Scientist: Which surface of the target does the binder cover?

Colleague: The target is molybdopterin-guanine dinucleotide biosynthesis protein A, from the Terrabacteria group, possibly as a single domain. The covered face is mostly helical. Its Leu144 and Leu145 form a greasy patch, with Gln138, Gln141 and Glu142 beside it. Around these lie positive charges, Arg73, Arg74, Lys91 and Arg137, while Lys84 and Ser88 sit on another helix.

Scientist: Here are the starting sequences, the binder being a nanobody, numbered straight along the chain.

Target: MKNIEAVVLAAGYSSRAGAFKPGLDLGGKTVIERCLEGMLPLCDRVIVVGGYQIERLYQILAQYPSVEIVLNRRYVEGMFSSVKVGMSQAKAERILFTPGDHPLISQEVCRSLLRVDGDIVIPTFNGRKGHPVLLTRQIAQEILLENDDSNLRDYIQKKGYQTLAVTDEGILIDLDTKEDYQRIVERVRLTRGRG

Starting binder: QVQLQESGGGLVQAGGSLRLSCAASGTISRVAVSGWYRQAPGKERELVAGIDDDGYTHYADSVKGRFTISRDNAKNTVYLQMNSLKPEDTAVYYCAVVVYSPRDENDLDSYWGQGTQVTVSS

Co-folded model of the target and the binder:
């Protein structure tokens, strides 16, 4: 038993990408599949919080037995409602947390995070904070007790955290716009095409 | 709807003990987490202790080793045993309970008690 879980947010609609973002293709796998790739081998299970078009997440992720999809019906209320839904399902002592629009999370970054002993551990690249964030079970339970009008960033800032410097810029890369998608598609194609 | 009734507060001398109770009534769904908060005059409300549905507990550093949170699921009651009380523990103590909504197993509803005064004299 690894006593490690992941919480991944995939509940919202992003008009800036112009499509169902988790389902966009990145070199033969979807954005959400790419996001999970580095975490799946390390986790006892991966909790994906869905909302907008959740049926498509079920279709995409059916092949992964360790993935559990949880519906947040209140996803239009903002990201923190999805954070709370995901944290309510997590039971492992260590939790990797990320929005599902970060397709370049490497297994090696996740392993490095898991070697750090801290309540909240955030990877940095050239001083910039990225994902995934490592949380303890205690932190997940404290988040559930936070006021619904709060947000995760403010909670983390108030609580305090450790950083872990990494050399992988993938921790900073999210898919927000069509231009982001095109750039990330080309990056994945060049990397996977060599293999 | 859920109503929370706190009891067990009062005046106690330093070094003494109190046991707070928070009884939940009404339509009670599965509890995700319960906690005790406190607020002293002129200070922000702070989390004192929490307990989840598996019995996992956590405590503020200022109360570790002196306070114990527990839950009796059959009675829908959360307890805070407070030992070795200090004057700085003087505050209004609030119970908080987060439940899964009865209509949607993934929705969370939060409930708060009205608070019970704990006063620790030297």
């Amino acid at each position: 038993m690894k006593n490690i879980e992941a919480v991944v947010l995939a509940a919202g609609y992003s008009s800036r990408a112009g499509a169902f973002k988790p389902g966009l293709d990145l070199g033969g796998k979807t954005v959400i599949e790419r996001c999970l790739e580095g975490m799946l081998p390390l986790c006892d299970r991966v909790i994906v919080v869905g909302g907008y078009q959740i049926e498509r997440l079920y279709q995409i992720l059916a092949q992964y037995p360790s993935v559990e999809i949880v519906l947040n019906r209140r996803y239009v209320e903002g990201m923190f409602s999805s954070v709370k839904v995901g944290m309510s399902q997590a039971k492992a002592e260590r939790i990797l947390f990320t929005p599902g629009d970060h397709p370049l999370i490497s297994q090696e970054v996740c392993r490095s995070l898991l070697r750090v002993d801290g309540d909240i551990v955030i990877p940095t690249f050239n001083g910039r904070k990225g994902h995934p964030v490592l949380l303890t079970r205690q932190i997940a339970q404290e988040i559930l007790l936070e006021n619904d009008d709060s947000n995760l960033r403010d909670y983390i800032q108030k609580k305090g955290y450790q950083t872990l410097a990494v050399t992988d810029e993938g921790i900073l890369i999210d898919l927000d716009t069509k231009e982001d998608y095109q750039r990330i598609v080309e990056r994945v194609r060049l990397t996977r095409g060599r293999g | 709807q859920v109503q929370l009734q706190e009891s067990g507060g009062g005046l106690v001398q330093a070094g003494g003990s109190l046991r707070l109770s928070c009884a939940a009534s009404g339509t009670i769904s599965r509890v995700a987490v319960s906690g005790w908060y406190r607020q002293a005059p002129g200070k922000e409300r702070e989390l004192v202790a929490g307990i989840d549905d598996d019995g996992y507990t956590h405590y503020a550093d200022s109360v570790k080793g002196r306070f114990t949170i527990s839950r009796d699921n059959a009675k829908n009651t959360v307890y805070l045993q407070m030992n070795s009380l200090k004057p700085e523990d003087t505050a209004v103590y609030y119970c908080a309970v987060v439940v899964y909504s009865p209509r949607d197993e993934n929705d969370l509803d939060s409930y708060w008690g009205q608070g019970t005064q704990v006063t620790v004299s030297s």

Colleague: One caution: the structures and the direction of every binding change are computed, and no measurement has confirmed them.

Scientist: Understood. The first mutant is p.Tyr56Gly, in CDR2. What does the tyrosine do?

Colleague: Tyr56 lies against the target's Arg137. The mutant is predicted to bind far more weakly, so the baseline stays as the starting design. The model finds no reliable placement for the mutant, so there are no new contacts to read. Glycine has no side chain to cover the arginine, which probably matters.

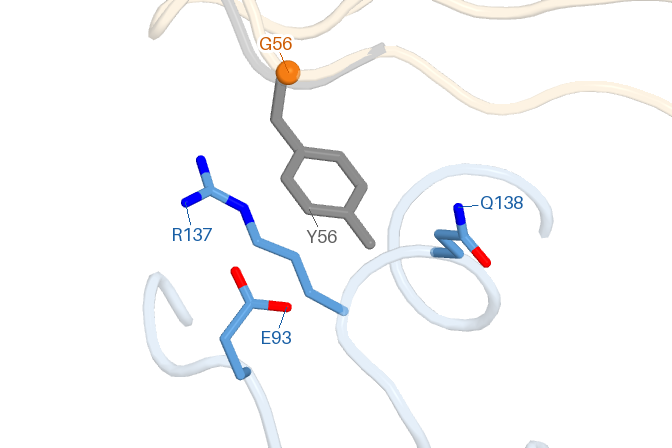
p.Tyr56Gly with the target's Glu93, Arg137 and Gln138; the old side chain is gray, the new one orange and the target's residues blue. Throughout, dashed lines are the polar contacts of just the one model drawn; a bond that most other predictions lack is treated as absent in the text.

Scientist: Next is p.Asp52Leu, also in CDR2. What is at stake there?

Colleague: Asp52 forms a salt bridge with the target's Arg137 and rests against Gln141. Swapping it for leucine is expected to hurt badly, and the baseline is unchanged. Again the modelled complex is too uncertain to give contacts. Leucine carries no charge, so it cannot replace the salt bridge; that is the likely cost.

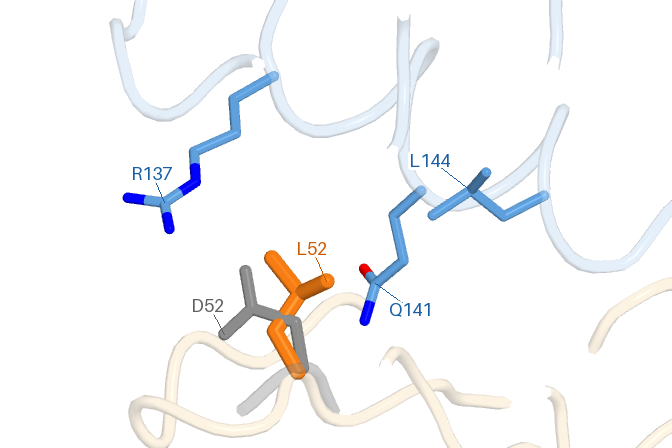
p.Asp52Leu with the target's Arg137, Gln141 and Leu144.

Scientist: And p.Asp54Arg, two positions along?

Colleague: Asp54 makes another salt bridge with the target's Arg137. This mutant is predicted to bind more weakly, a plain loss though not among the severest, and it is not carried forward. No trustworthy pose emerges. The simplest inference is repulsion: a positive side chain replaces a negative one near Arg137 and Lys91.

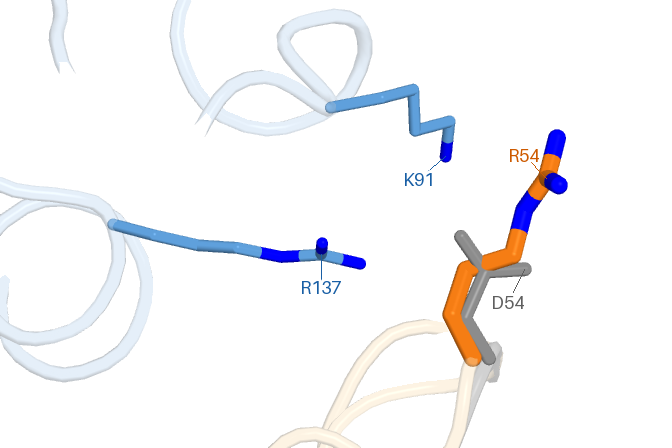
p.Asp54Arg with the target's Lys91 and Arg137.

Scientist: Moving to CDR3, p.Leu108Tyr swaps one large side chain for another. What does the leucine touch?

Colleague: Its side chain sits against the target's Lys84 and Ser88, while its backbone hydrogen-bonds to Arg74. Tyrosine here is predicted to weaken binding greatly, so Leu108 stays. The interface can't be modelled with confidence. Tyrosine is bulkier and has a polar hydroxyl, and either feature may suit this spot poorly.

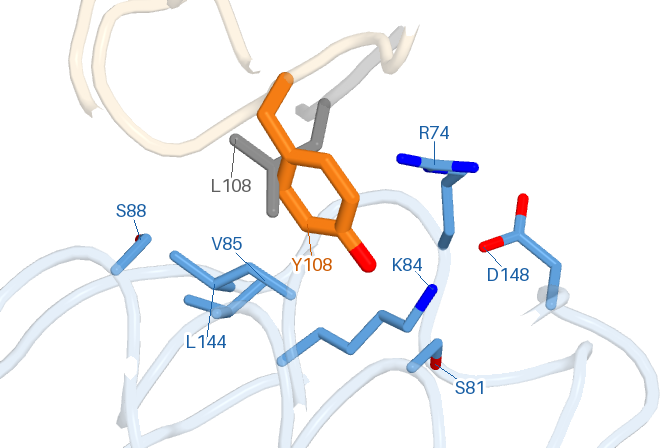
p.Leu108Tyr with the target's Arg74, Ser81, Lys84, Val85, Ser88, Leu144 and Asp148.

Scientist: In CDR1, p.Val33Met keeps the side chain greasy. Where does Val33 sit?

Colleague: Against the target's Leu144 and Leu145, in the greasy patch. Even so, the change is expected to hurt severely, and the baseline holds. The prediction gives no dependable view of what methionine touches. Since both residues are hydrophobic, size and shape are the likelier problem: methionine is longer and may not fit.

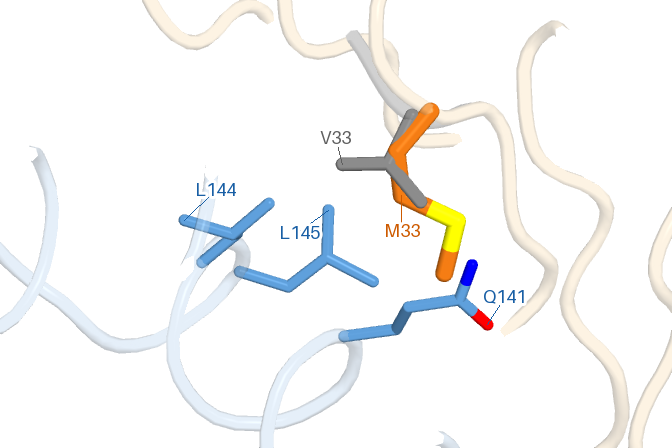
p.Val33Met with the target's Gln141, Leu144 and Leu145.

Scientist: Now p.Asp104Gly, in CDR3. Does that aspartate have a partner?

Colleague: Yes, it packs against the target's Arg73 and forms a salt bridge with it. Yet the glycine mutant is predicted to bind far more tightly, and it becomes the new baseline. Gly104 has only slight contact with Arg73. Elsewhere, Asp54 now reaches Lys91, Tyr100 hydrogen-bonds to Gln89, and Asp107 hydrogen-bonds to the backbone of Arg73, while Asn106 loses its packing on Val70. These shifts don't fully explain so large a gain. Perhaps the small, flexible glycine lets the loop settle better.

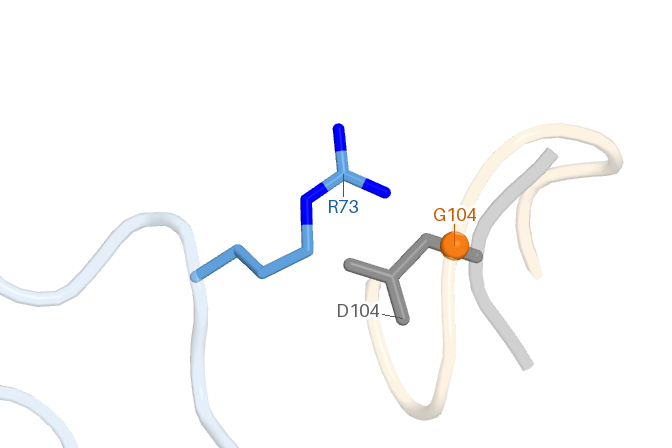
p.Asp104Gly with the target's Arg73.

Scientist: On that baseline, p.His58Tyr in CDR2. What does the histidine contact?

Colleague: His58 packs on the target's Gln138 and Glu142, and hydrogen-bonds to Glu142. With tyrosine, predicted binding is about level, so the histidine is kept. Tyr58 rests on Gln138 and Gln141 instead. Val98 gains contact with Leu144, but Tyr37 loses a hydrogen bond to the backbone of Leu145, Leu47 loses its packing on Leu145, and Asp107 its bond to the backbone of Arg73. Gains and losses may roughly cancel.

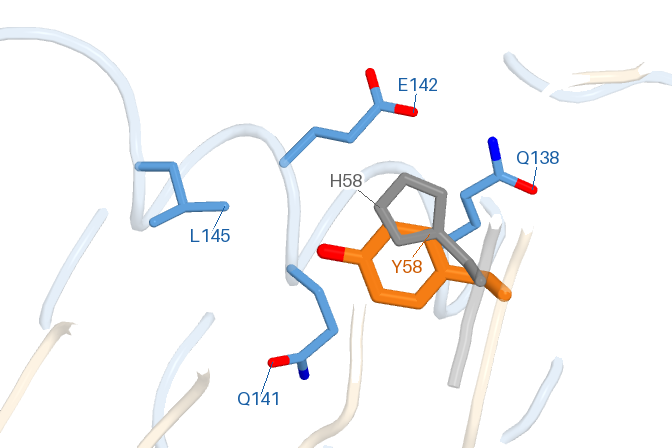
p.His58Tyr with the target's Gln138, Gln141, Glu142 and Leu145.

Scientist: Back to position 56, with p.Tyr56Lys. Are the tyrosine's contacts the same as before?

Colleague: They are richer in this baseline. Tyr56 packs on the target's Glu93, Arg137 and Gln141, hydrogen-bonds to Glu93, and its backbone bonds to Gln141. Lysine is expected to hurt, clearly but not drastically, and is dropped. It does form a salt bridge with Glu93 and still touches Arg137, but the contacts with Gln141 go. Putting a positive charge beside Arg137 probably offsets the new salt bridge.

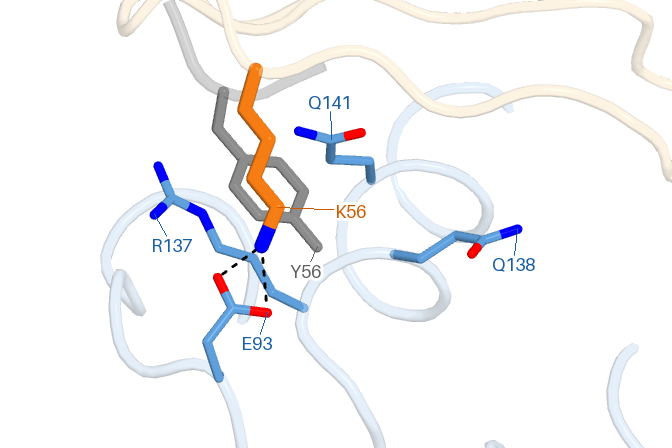
p.Tyr56Lys with the target's Glu93, Arg137, Gln138 and Gln141.

Scientist: What about p.Ala32Val, in CDR1?

Colleague: Ala32 has no lasting contact with the target. The valine mutant is predicted to bind more tightly, a clear gain, and it replaces the baseline. Val32 now packs on Ser88. A few contacts disappear elsewhere: Tyr37's bond to the backbone of Leu145, Leu47's packing on Leu145 and His58's on Glu142. The likely benefit is extra greasy surface filling space that alanine left open.

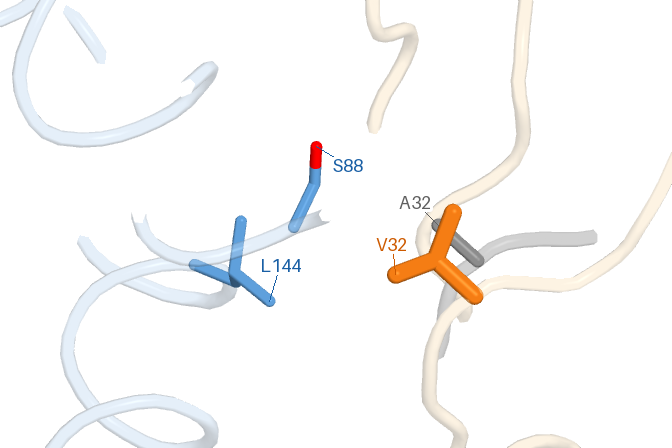
p.Ala32Val with the target's Ser88 and Leu144.

Scientist: Then p.His58Asn, a smaller polar residue at 58?

Colleague: In the current baseline His58 packs on the target's Gln138 and Gln141 and hydrogen-bonds to Gln141. Asparagine leaves predicted binding essentially unchanged, and the baseline stands. Asn58 keeps the Gln141 hydrogen bond and the Gln138 contact. Asp109 gains a salt bridge with Arg74, while Asp52 loses a hydrogen bond to Gln141 and Tyr56 its packing on Glu93. Keeping the polar contact may be why little changes.

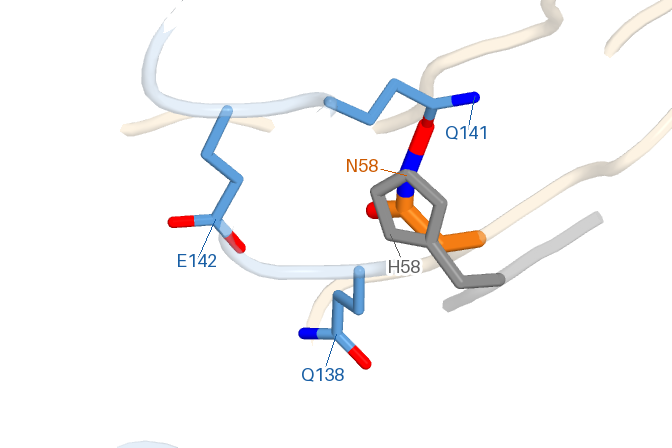
p.His58Asn with the target's Gln138, Gln141 and Glu142.

Scientist: p.Tyr56Gly comes up again, now on the improved baseline. What would it remove?

Colleague: Tyr56's packing on the target's Glu93, Arg137 and Gln141. The mutant is again predicted to bind far more weakly, and is not adopted. This time there is a readable pose, in which Gly56 only grazes Gln141. Losing the whole side chain, and its contact surface, is the probable cause.

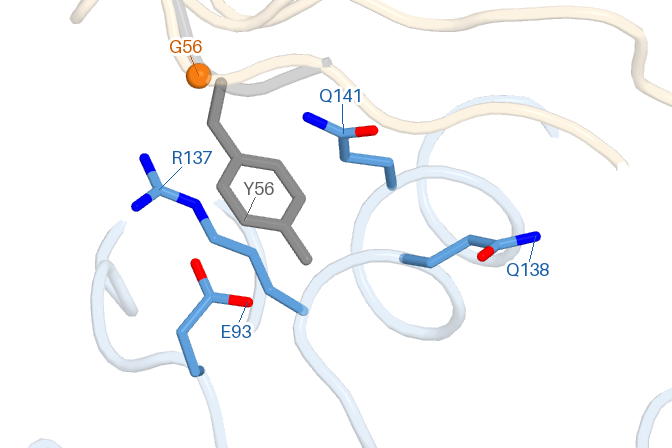
p.Tyr56Gly on the improved baseline, with the target's Glu93, Arg137, Gln138 and Gln141.

Scientist: And p.Asp52Tyr? An aromatic ring could cover more surface.

Colleague: Asp52 holds its salt bridge with the target's Arg137, and also packs on and hydrogen-bonds to Gln141. Tyrosine is expected to hurt greatly, so the aspartate remains. Tyr52 does pack on both residues and hydrogen-bonds to their backbones. But Val33 loses Leu144 and Leu145, and Asp53 loses its salt bridge with Lys91, despite new contacts from Leu47, Ala96 and Asn106. Losing the negative charge and crowding the neighbours could both contribute.

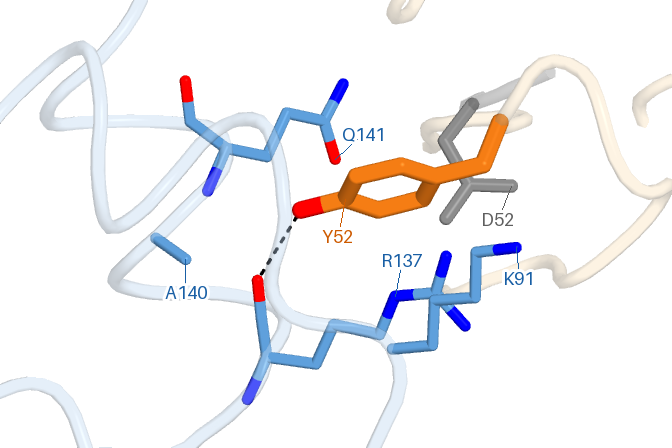
p.Asp52Tyr with the target's Lys91, Arg137, Ala140 and Gln141.

Scientist: Position 58 once more, with p.His58Phe. What is there to lose?

Colleague: His58's packing on the target's Gln138 and Gln141, and its hydrogen bond to Gln141. The phenylalanine mutant is predicted to bind more tightly, a clear improvement, and becomes the baseline. Phe58 spreads over Gln138, Gln141, Glu142 and Leu145. Tyr56 also picks up Gln138, though it gives up Glu93, and Val33 and Asp52 each lose a contact with Gln141. A greasy ring reaching Leu145 plausibly outweighs the lost hydrogen bond.

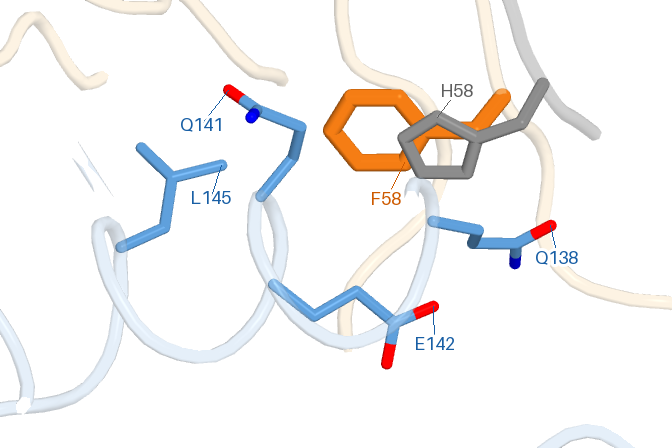
p.His58Phe with the target's Gln138, Gln141, Glu142 and Leu145.

Scientist: How about p.Ser34His, in CDR1?

Colleague: Ser34 has only marginal contact with the target's Leu145. Histidine makes no real difference to predicted binding, and the baseline is kept. His34 has no lasting contact with the target, which fits a position that contributes little directly.

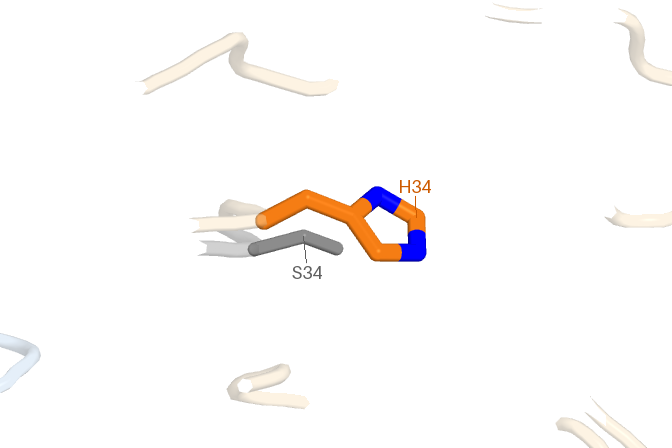
p.Ser34His, with no target residue close enough to be drawn.

Scientist: At 108 again, p.Leu108Phe?

Colleague: Leu108 still packs on the target's Lys84 and Ser88, with its backbone bonded to Arg74. Phenylalanine comes out about even, so leucine stays. Phe108 adds Val85 to the packing but loses the backbone bond. Asp107 gains a salt bridge with Arg74, while Val32, Val33 and Tyr100 each lose a contact. A ring without a hydroxyl seems tolerable here, with mixed effects around it.

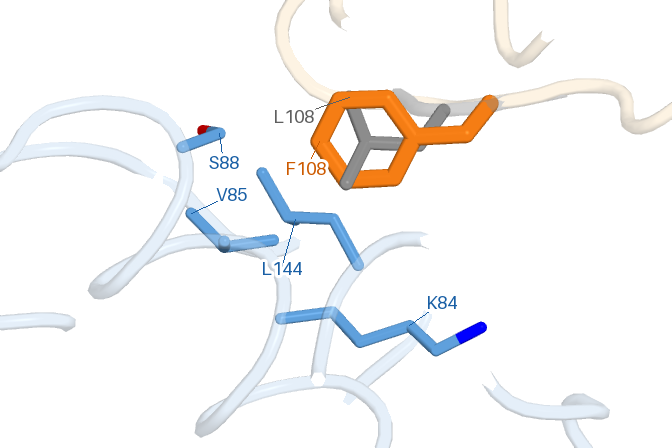
p.Leu108Phe with the target's Lys84, Val85, Ser88 and Leu144.

Scientist: And the polar version, p.Leu108Asn?

Colleague: That would replace the same leucine packing on Lys84 and Ser88. It is predicted to bind far more weakly, leaving the baseline alone. Asn108 makes only faint contact with the target's Arg74, Lys84, Ser88 and Leu144, and Tyr100 loses contacts with Ser88 and Gln89. Asparagine is smaller and polar, so it likely fills this site poorly.

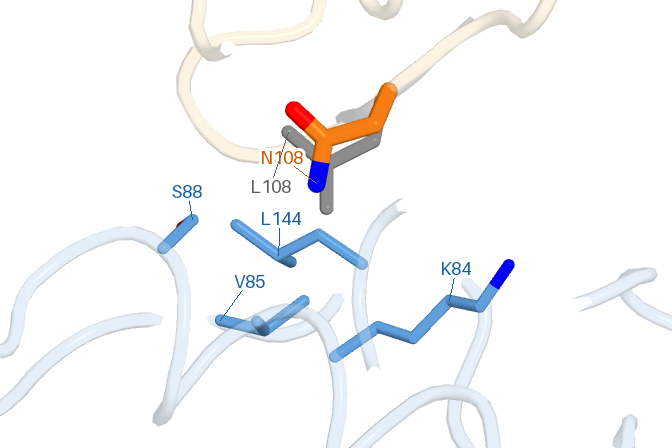
p.Leu108Asn with the target's Lys84, Val85, Ser88 and Leu144.

Scientist: Next door, p.Asp107Glu keeps the charge but lengthens the side chain. What does Asp107 do?

Colleague: It has just a light touch on the target's Arg73 and Arg74. Glutamate is predicted to bind about equally well, so the aspartate is retained. Glu107 reaches Arg74, packing on it and forming a salt bridge, but Leu108's backbone loses its bond to that same arginine. One contact may simply be traded for another.

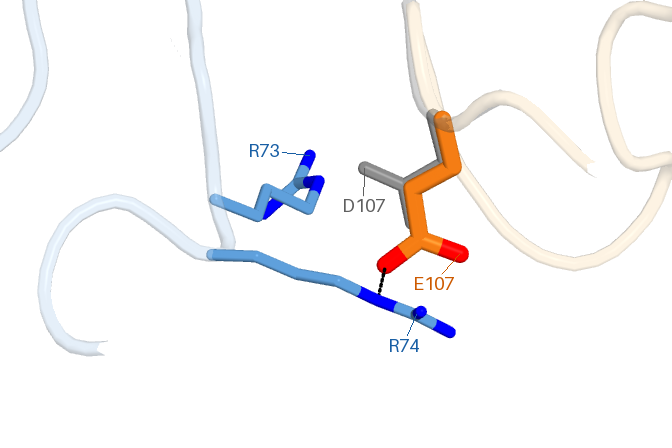
p.Asp107Glu with the target's Arg73 and Arg74.

Scientist: So which design ends up best?

Colleague: The one carrying p.Ala32Val + p.His58Phe + p.Asp104Gly. It is predicted to bind far more tightly than the starting design, with a confidently modelled interface.

Final binder: QVQLQESGGGLVQAGGSLRLSCAASGTISRVVVSGWYRQAPGKERELVAGIDDDGYTFYADSVKGRFTISRDNAKNTVYLQMNSLKPEDTAVYYCAVVVYSPRGENDLDSYWGQGTQVTVSS

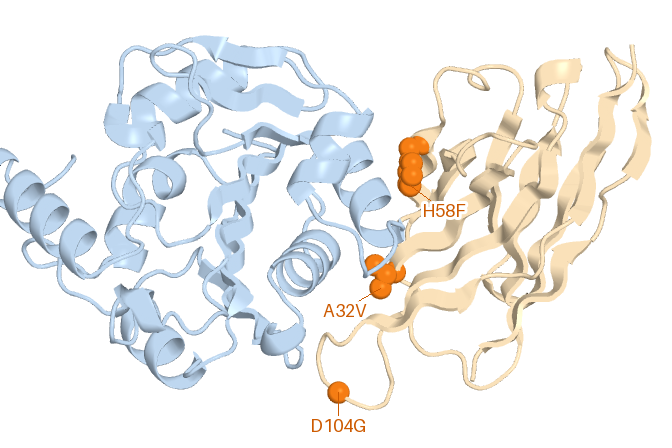
The whole final complex, target pale blue and binder pale orange, with the side chains that differ from the start as orange spheres.

Scientist: What does this target want from a binder, then?

Colleague: The predictions favor negative charge in CDR2 facing the target's Arg137 and Lys91. Asp52 is best left alone, as neither leucine nor tyrosine replaces it, and arginine at 54 is unfavorable. Position 56 wants its tyrosine; glycine leaves a gap, and lysine brings the wrong charge near Arg137. At 58, phenylalanine is favored, while histidine, tyrosine and asparagine look roughly alike.

Scientist: And the other loops?

Colleague: Near Leu144 and Leu145, Val33 should stay, since even methionine is expected to hurt. Valine at 32 adds useful packing by Ser88. Position 108 wants a greasy side chain, leucine or phenylalanine, and not tyrosine or asparagine. Positions 34 and 107 tolerate the one change tried at each. Glycine at 104 gives the largest predicted gain despite costing a salt bridge, for reasons the contacts leave open. So a charged pair is not automatically worth keeping: those at Arg137 seem to matter, but the one at Arg73 is dispensable.